# Side-chain substitutions in a minibinder against a DUF2255 family protein

A tryptophan in a loop is the landmark of this site on a DUF2255 family protein from Limosilactobacillus. Around it lie a strand bearing an arginine, a loop with adjacent glutamate and leucine residues, and a largely hydrophobic helical patch.

Target sequence: MRWAKKEIEQINTTQVIHNKPLNNDNTFFEERPIWVVAFTNRLFVRAELGIETKWYKKCIANGGVIDVLGQSYHVIYVPVTNPQTIKCVTQKYLDKYHWQLPIKLMISRNVENSTLELIKK

Starting minibinder, 91 residues: MKIPAKVKAPKDLEVEVKKVEEVDGYIFVKLEVKGVKPLKTPPTVTVLLNDKKYSASLKGKPKKLRKKSSLIIAIDEKGNVYLYLFSGGLV

Folding the sequences together gives this model.
């Protein structure tokens, strides 16, 4: 499903979303607040420790739920491989979070390679 | 390039070094909280890196620290040290 413009607008007003990847048995693995950016009505997240983490692997394998401003969305996480899309996502991270020093980490090559698109189920 | 690091934290805060990265002349030491008991004061975390000690206290609200929290020590080009509770991505 596509994200509605209103949903994108709401999500862009927050610094974090609450991400809840699913285990194989449909229980939640762990809830964590994470950064989120939007590009062309699409939503993206990144893994600060890269693609080898349990969180990254569970997201791709099982999908999850994100909580934003009292709303819950079931999502799947799709790896982004298009270099141009990755560059655009990097710019959106800079636009939204440039004032925090950890932004330098989140735009590094290793973390760029962990870019996941959130697709609404 | 991997840079060896050792970390010290208060007894009520257990952390593990997950990765050390150098980006644009900054060094980032990525930590995972393995356990935490209620903290009376903002915790100070010290890292030993290339025979130098770098210390910083957590700025902000320590009550948000929990198991699996991400902490980052950032060292800038001038040697200034910062400690963040980071919510930037998946761990």
């Amino acid at each position: 499903m596509r994200w509605a413009k209103k949903e994108i607008e709401q999500i862009n007003t927050t610094q974090v979303i609450h991400n809840k990847p699913l285990n194989n048995d449909n229980t939640f693995f762990e809830e964590r607040p994470i950064w989120v950016v939007a590009f062309t009505n699409r939503l993206f997240v990144r893994a600060e420790l890269g693609i080898e983490t349990k969180w990254y692997k569970k997201c791709i394998a099982n999908g999850g739920v994100i909580d934003v401003l009292g709303q819950s969305y079931h999502v799947i996480y799709v790896p982004v491989t298009n270099p141009q899309t990755i560059k655009c996502v990097t710019q959106k991270y800079l636009d939204k979070y440039h004032w925090q020093l950890p932004i330098k980490l989140m735009i590094s090559r290793n973390v760029e390679n962990s870019t996941l698109e959130l697709i609404k189920k | 390039m991997k840079i060896p690091a050792k970390v010290k934290a208060p007894k009520d805060l257990e952390v593990e070094v997950k990765k050390v990265e150098e980006v644009d002349g900054y060094i980032f030491v990525k930590l995972e909280v393995k356990g935490v008991k209620p903290l009376k004061t903002p915790p100070t975390v010290t890292v030993l890196l290339n025979d130098k000690k770098y210390s910083a206290s957590l700025k902000g609200k320590p009550k948000k620290l929990r198991k699996k929290s991400s902490l980052i020590i950032a060292i800038d080009e001038k040697g200034n040290v910062y400690l963040y509770l980071f919510s930037g991505g998946l761990v």

All structures and binding outcomes described here were computed, and none has been tested by experiment.

At the start, the binder's strands lay against target L101, P102 and K104, while its C-terminal loop ran past the tryptophan, W35. Each variant was made from the current lead, the best design up to that point, and compared with it. Substitutions always refer to the binder.

## K19->M, A74->S and G88->V

Binder K19 grazed target N110, A74 rested on target L101, and G88 shared a backbone hydrogen bond with target W35. Together, the substitutions were predicted to impair binding. No reliable pose emerged, so contacts could not explain why. Valine may have restricted a loop conformation open to glycine, but its effect was not isolated.

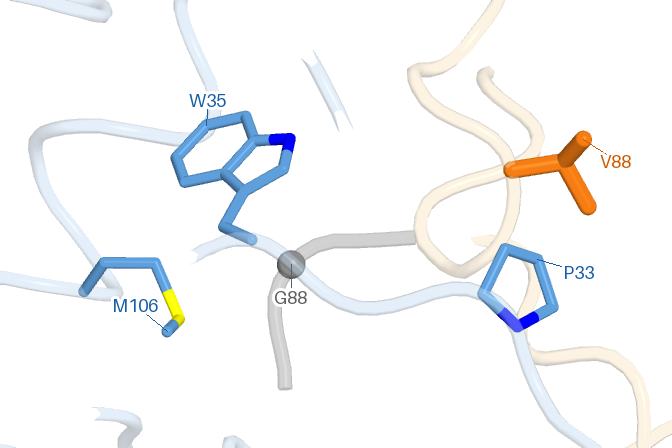
G88->V near target P33, W35 and M106, with the variant laid onto the earlier pose, the old residue in gray, the new in orange and the target in blue. Here and below, any dashes link polar atoms that lie close in one sampled model; the discussion ignores those that don't recur across predictions.

## K30->S, S87->P and L90->P

On the binder's third strand, K30 lay against target L49. In its terminal loop, S87 touched target P33 and hydrogen-bonded to the W35 backbone, while L90 contacted target N19, I34, A47 and W55.

The modelled interaction became much stronger, and this variant became the current lead. S30 hydrogen-bonded to target E48, and P87 nestled against target V16, P33, I34 and W35, although P90 had no lasting contact and G88 lost its bond to W35. Binder K19 and I72 also reached target E48. Proline at 87 plausibly stiffened the loop while covering a nonpolar patch, but the gain belonged to the three substitutions jointly.

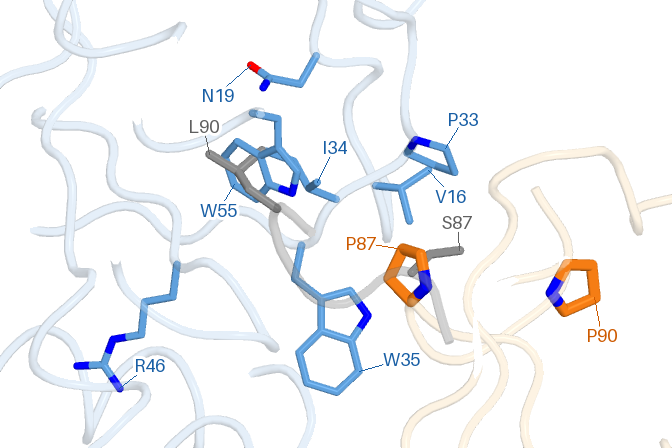
S87->P and L90->P, with target V16, N19, P33, I34, W35 and W55.

## F28->I, Y84->A and F86->W

Three aromatic binder residues changed at once. F28 had covered target L101, K104 and L105, Y84 had met L101 and P102, and F86 had sat among W35, E48, P102 and M106. By the model, this variant was far less likely to bind, and it could not be placed with confidence. Removing two rings probably thinned the hydrophobic contact, while tryptophan may have crowded position 86.

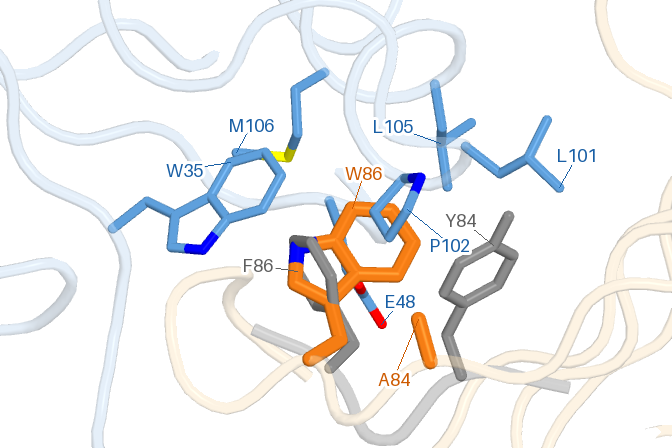
F86->W and Y84->A, with target W35, E48, L101, P102, L105 and M106.

## K19->W, Y84->V and G89->N

Binder K19 touched target L49 and hydrogen-bonded to the E48 backbone. Y84 lay on target L101 and P102, and G89 brushed target Q100. These substitutions were predicted to impair binding severely, leaving no dependable pose. Both variants that shortened Y84 thus fared badly, suggesting a role for its ring, although each carried other changes.

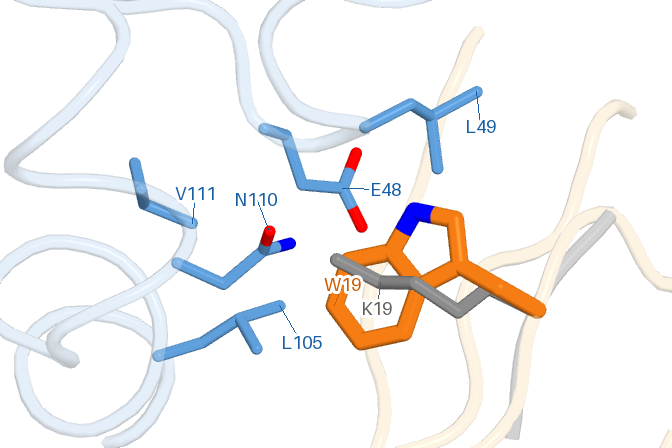
K19->W, with the variant laid onto the earlier pose beside target E48, L49, L105, N110 and V111.

## E21->R and G89->M

On the binder's second strand, E21 only skimmed target L105, S108 and N110, and loop residue G89 made similarly faint contact with target Q100.

The pair was predicted to improve binding and was carried forward. R21 formed a salt bridge with target E48, hydrogen-bonded to its backbone and leaned on L105. Arginine seemed suited to this spot because its long stem could meet a leucine while its positive tip reached an acid. M89 only grazed target Q15 in this model, and the two contributions were not separated.

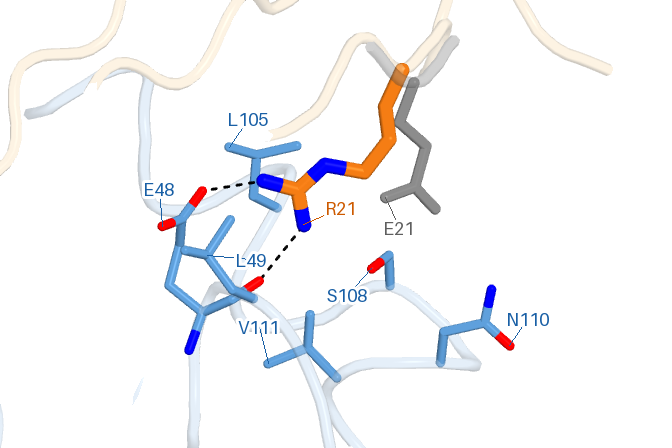
E21->R, with target E48, L49, L105, S108 and N110.

## R21->E and S30->L

Both binder residues engaged target E48, R21 through a salt bridge and S30 through a hydrogen bond. With both replaced, the modelled interaction got weaker. E21 touched target L105 and bonded to N110, and L30 settled on target L49 and L105. The added hydrophobic contact apparently did not repay the loss of two polar partners for E48. Binder D24 also lost its salt bridge to target K104.

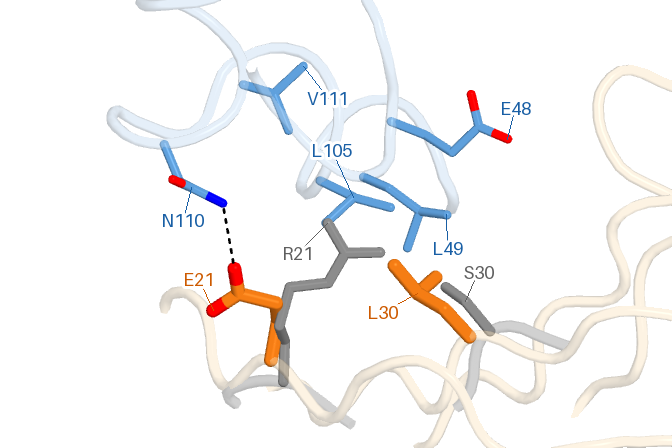
R21->E and S30->L, with target E48, L49, L105 and N110.

## R21->E, S30->L and F86->Y

The same two partners of target E48 were replaced, now along with binder F86, which contacted target W35, E48, P102 and M106. Predicted binding fell far below that of the current lead. E21 and L30 behaved as before, but Y86 lacked the P102 contact and binder F28 came off target L101. Since the pair alone had cost less, the added hydroxyl probably fitted poorly.

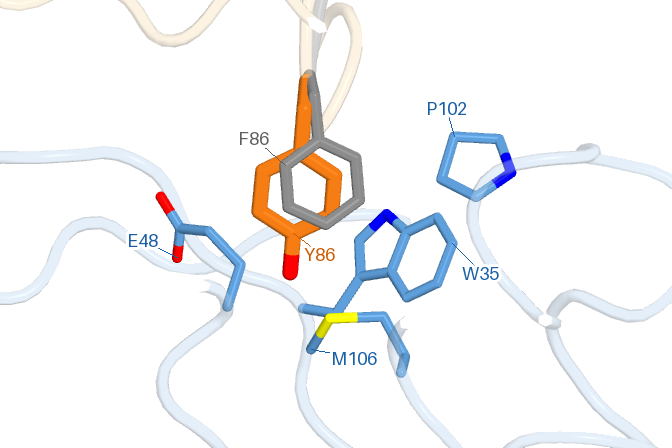
F86->Y, with target W35, E48, P102 and M106.

## K68->E

On the binder's sixth strand, K68 formed a salt bridge with target E30 but also lay near the positive charge of target R32. Reversing its charge left predicted binding about the same, and the current lead was kept. E68 bridged to R32 and sat near the negative E30, with the backbone hydrogen bond to R32 intact. Attraction and repulsion seemed simply to have traded places.

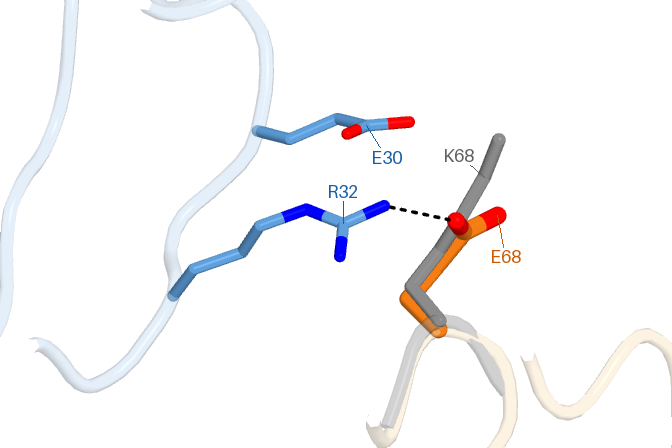
K68->E, with target E30 and R32.

## D51->G

Binder D51 sat in a loop with no persistent target contact. The model judged the glycine variant more likely to bind, and it became the current lead.

G51 made no steady contact either, but binder R66 now lay against target R32, despite their like charges, and S69 hydrogen-bonded to that arginine. In this lead's model, binder M89 also occupied a pocket beside target I34 and W55. Glycine may have let the backbone adjust, though local contacts did not explain the gain.

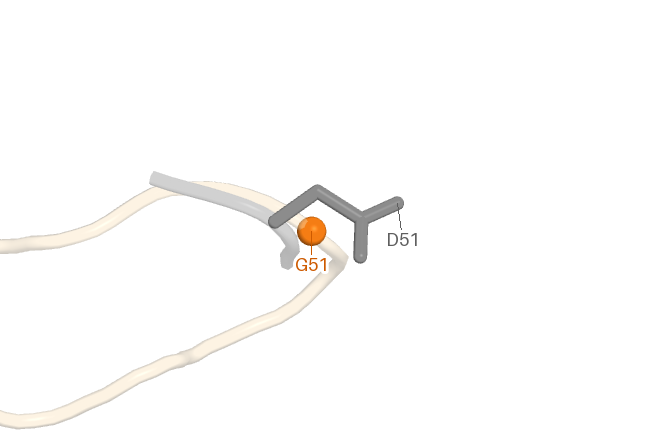
D51->G, with no target residue near enough to be drawn.

## D24->S and M89->N

Binder D24 formed a salt bridge with target K104. M89 lay among target N19, P21, E30, R32, I34 and W55, its backbone hydrogen-bonded to W55. The substitutions weakened the modelled interaction. S24 scarcely reached K104, and N89 left the pocket for a glancing contact with target Q15. Losing the charge pair, the methionine's packing or both could account for the decline.

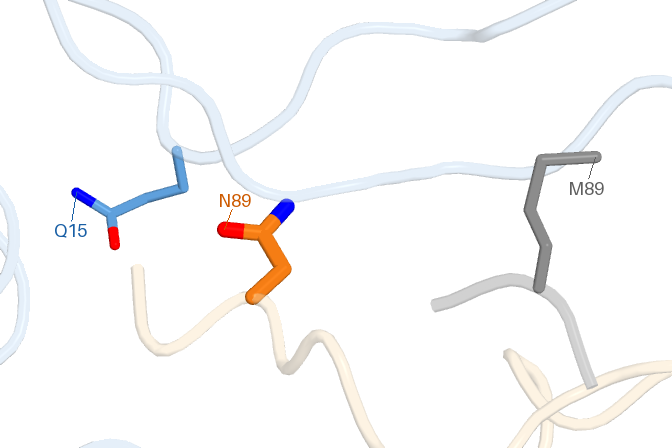
M89->N near target Q15, with the old binder laid onto the new pose.

## R21->L, F28->W and M89->R

Binder R21 held target E48, F28 covered target L101, K104 and L105, and M89 filled the pocket by target W55. A large loss of binding was predicted. L21 made only faint contacts, R89 made no stable ones, and binder S30 lost its bond to E48. W28 kept the helical contacts and added target P102, so the losses at 21 and 89 were the more evident suspects.

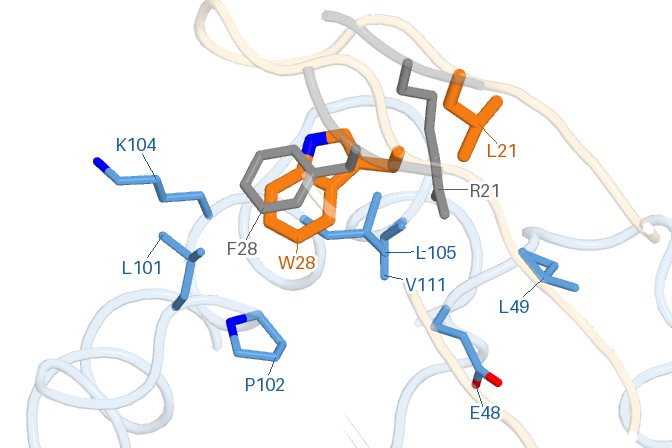
F28->W and R21->L, with target E48, L49, L101, P102, K104 and L105.

## F28->M and I72->Y

Binder F28 spanned target L101, K104 and L105, while I72, on the sixth strand, touched target E48, P102 and L105. The modelled interaction became much weaker, and the binder shifted position. M28 retained only L105, and Y72 no longer met E48. A flexible chain in place of a flat ring, together with a bulkier residue at 72, probably spoiled the fit against the helix.

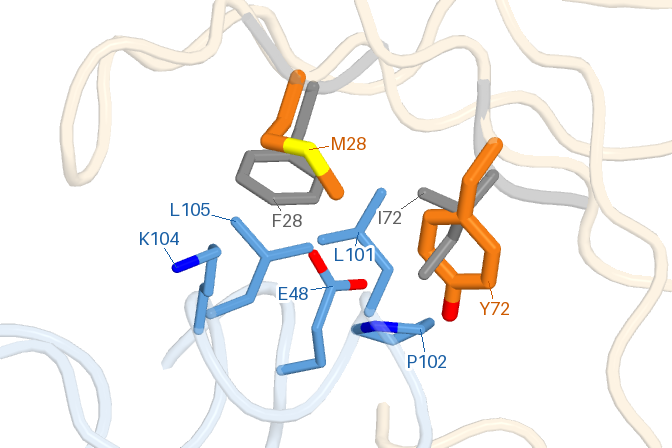
F28->M and I72->Y, with target E48, L101, P102, K104 and L105.

## F86->Y

This time binder F86, seated among target W35, E48, P102 and M106, was changed alone. Tyrosine was predicted to impair binding. Y86 kept the same neighbours, while elsewhere binder Y84 gained contact with target Q100 and R66 drew away from target R32. The contacts offered no clear cause, though a hydroxyl may have been costly to bury in this mostly nonpolar space.

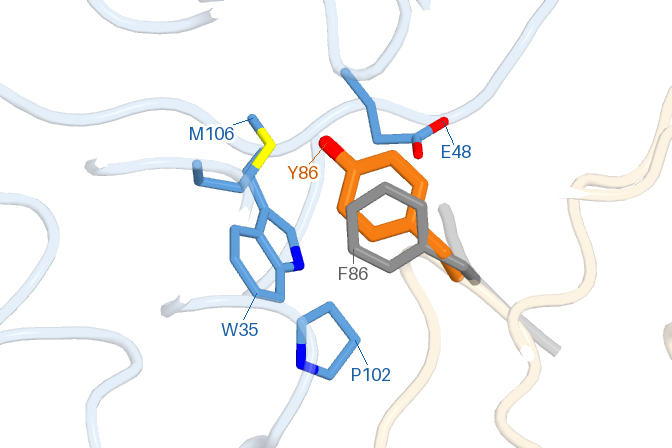
F86->Y among target W35, E48, P102 and M106.

## R21->E and F86->L

Binder R21 paired with target E48, and F86 reached target W35, E48, P102 and M106. The resulting variant was much less likely to bind, by the model. E21 kept only target L105, and L86 only target P102. Leucine apparently could not span the space the ring had filled, and the charge reversal removed a salt bridge as well.

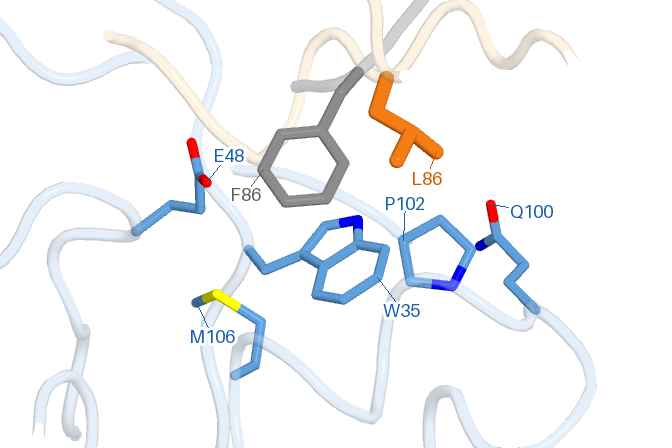
F86->L, with target W35, E48, Q100, P102 and M106.

## K18->E, I72->A and Y82->W

Binder K18 rested on target L49, I72 on target E48, P102 and L105, and Y82 on target L101. Predicted binding declined. E18 hardly met L49, A72 had no steady contact, and W82 still touched only L101. Binder S30 also lost its bond to E48. Alanine probably left a gap that a larger ring elsewhere could not offset.

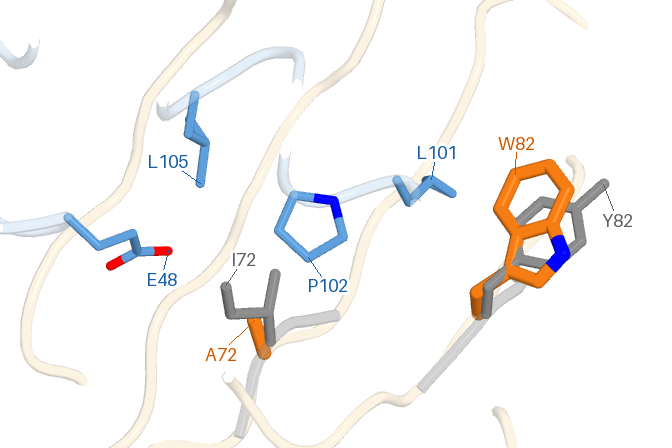
I72->A and Y82->W, with target E48, L101, P102 and L105.

## A9->E, K68->P and I72->V

Binder A9 had no regular target partner. K68 bridged to target E30 and bonded through its backbone to R32, and I72 met target E48, P102 and L105. The modelled interaction got weaker. E9 remained unengaged, P68 touched E30 and R32 without either polar bond, and V72 kept only P102. Proline's lack of a charge and a backbone NH, along with valine's shorter reach, likely outweighed a new salt bridge from binder E32 to target R32.

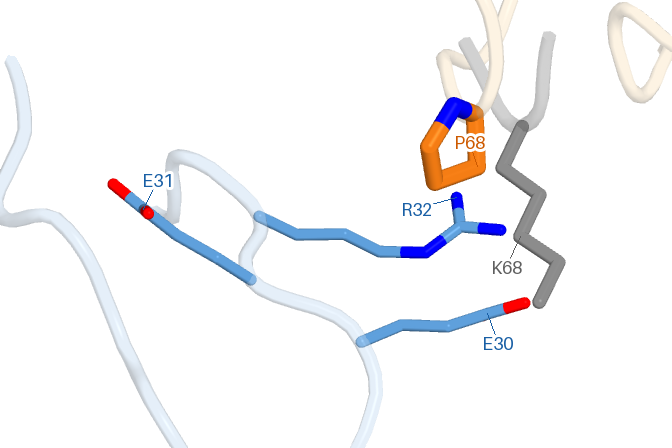
K68->P, with target E30, E31 and R32.

## F28->L and P87->V

Binder F28 lay over target L101, K104 and L105, and P87 against target V16, P33, I34 and W35. Although both replacements were hydrophobic, they were predicted to impair binding greatly. With no trustworthy pose, the cause remained uncertain, but ring shape and loop rigidity may have mattered beyond hydrophobicity alone.

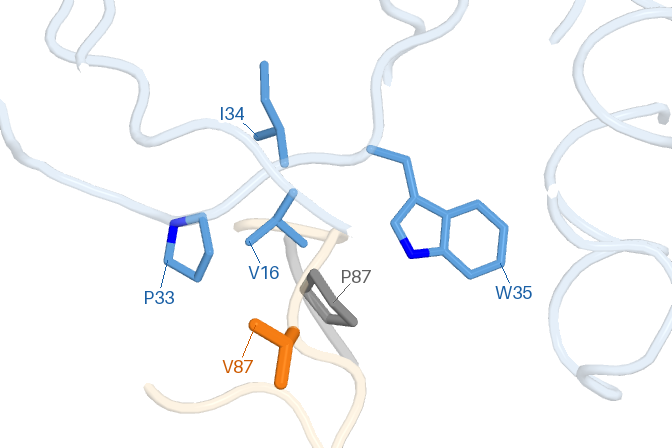
P87->V, with target V16, P33, I34 and W35.

## M89->D

Binder M89 occupied the pocket lined by target N19, P21, E30, R32, I34 and W55. Aspartate made binding less likely, according to the model. D89 found no stable partner, and binder F28 lost contact with target L101. Like asparagine and arginine before it, aspartate stayed out of the pocket, consistent with a preference there for a nonpolar side chain.

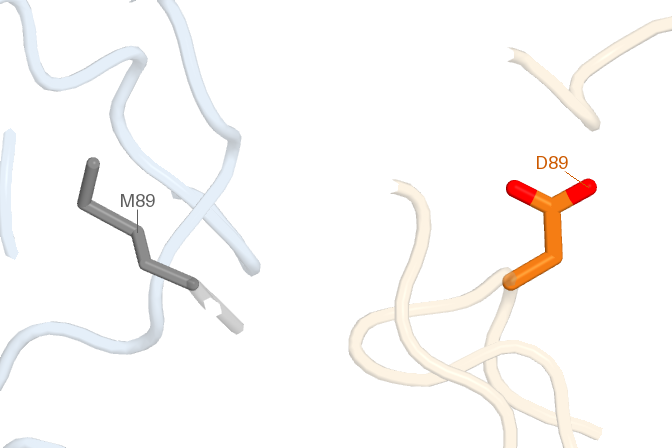
M89->D, with the old binder laid onto the new pose and no target residue close enough to be drawn.

## The resulting design

The best design was the D51->G variant, which also carried K30->S, S87->P, L90->P, E21->R and G89->M. Its interface was modelled with confidence, and its predicted binding was far better than that of the start.

Final sequence: MKIPAKVKAPKDLEVEVKKVREVDGYIFVSLEVKGVKPLKTPPTVTVLLNGKKYSASLKGKPKKLRKKSSLIIAIDEKGNVYLYLFPGMPV

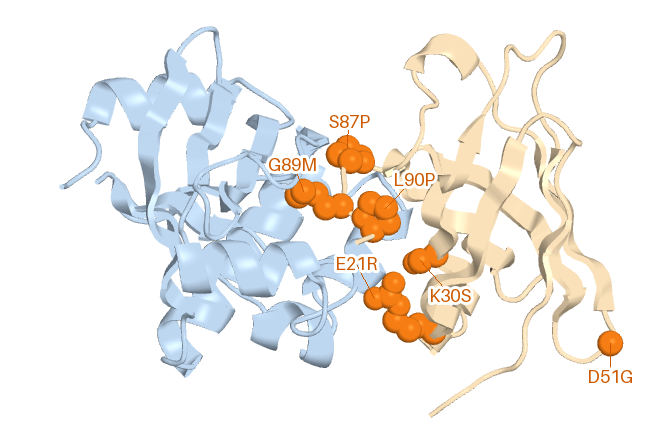
The whole final complex, with the target in pale blue, the binder in pale orange and side chains that differ from the start as orange spheres.

## What this target wants from a binder

The predictions favored closely fitted hydrophobic cover for target L101, P102 and L105, supplied by binder F28, I72 and Y84, with Y26 and Y82 alongside. Beside target W35, they favored phenylalanine at binder position 86 and proline at 87, followed by methionine at 89 for the pocket near target W55. Single substitutions supported F86 and M89, whereas the other preferences came from combined changes or contacts alone.

Among polar contacts, the models favored binder R21 and S30 as partners for target E48, and an acid at 24 facing target K104. Binder position 68, between target E30 and R32, accepted either lysine or glutamate. By these predictions, the changes to avoid were stripping E48 of its partners, shrinking the side chains at 28, 72 or 84, adding a hydroxyl at 86, and making 89 polar or charged. Extra bulk was no remedy, since every variant with a larger aromatic residue at 28, 72, 82 or 86 was predicted to bind less well.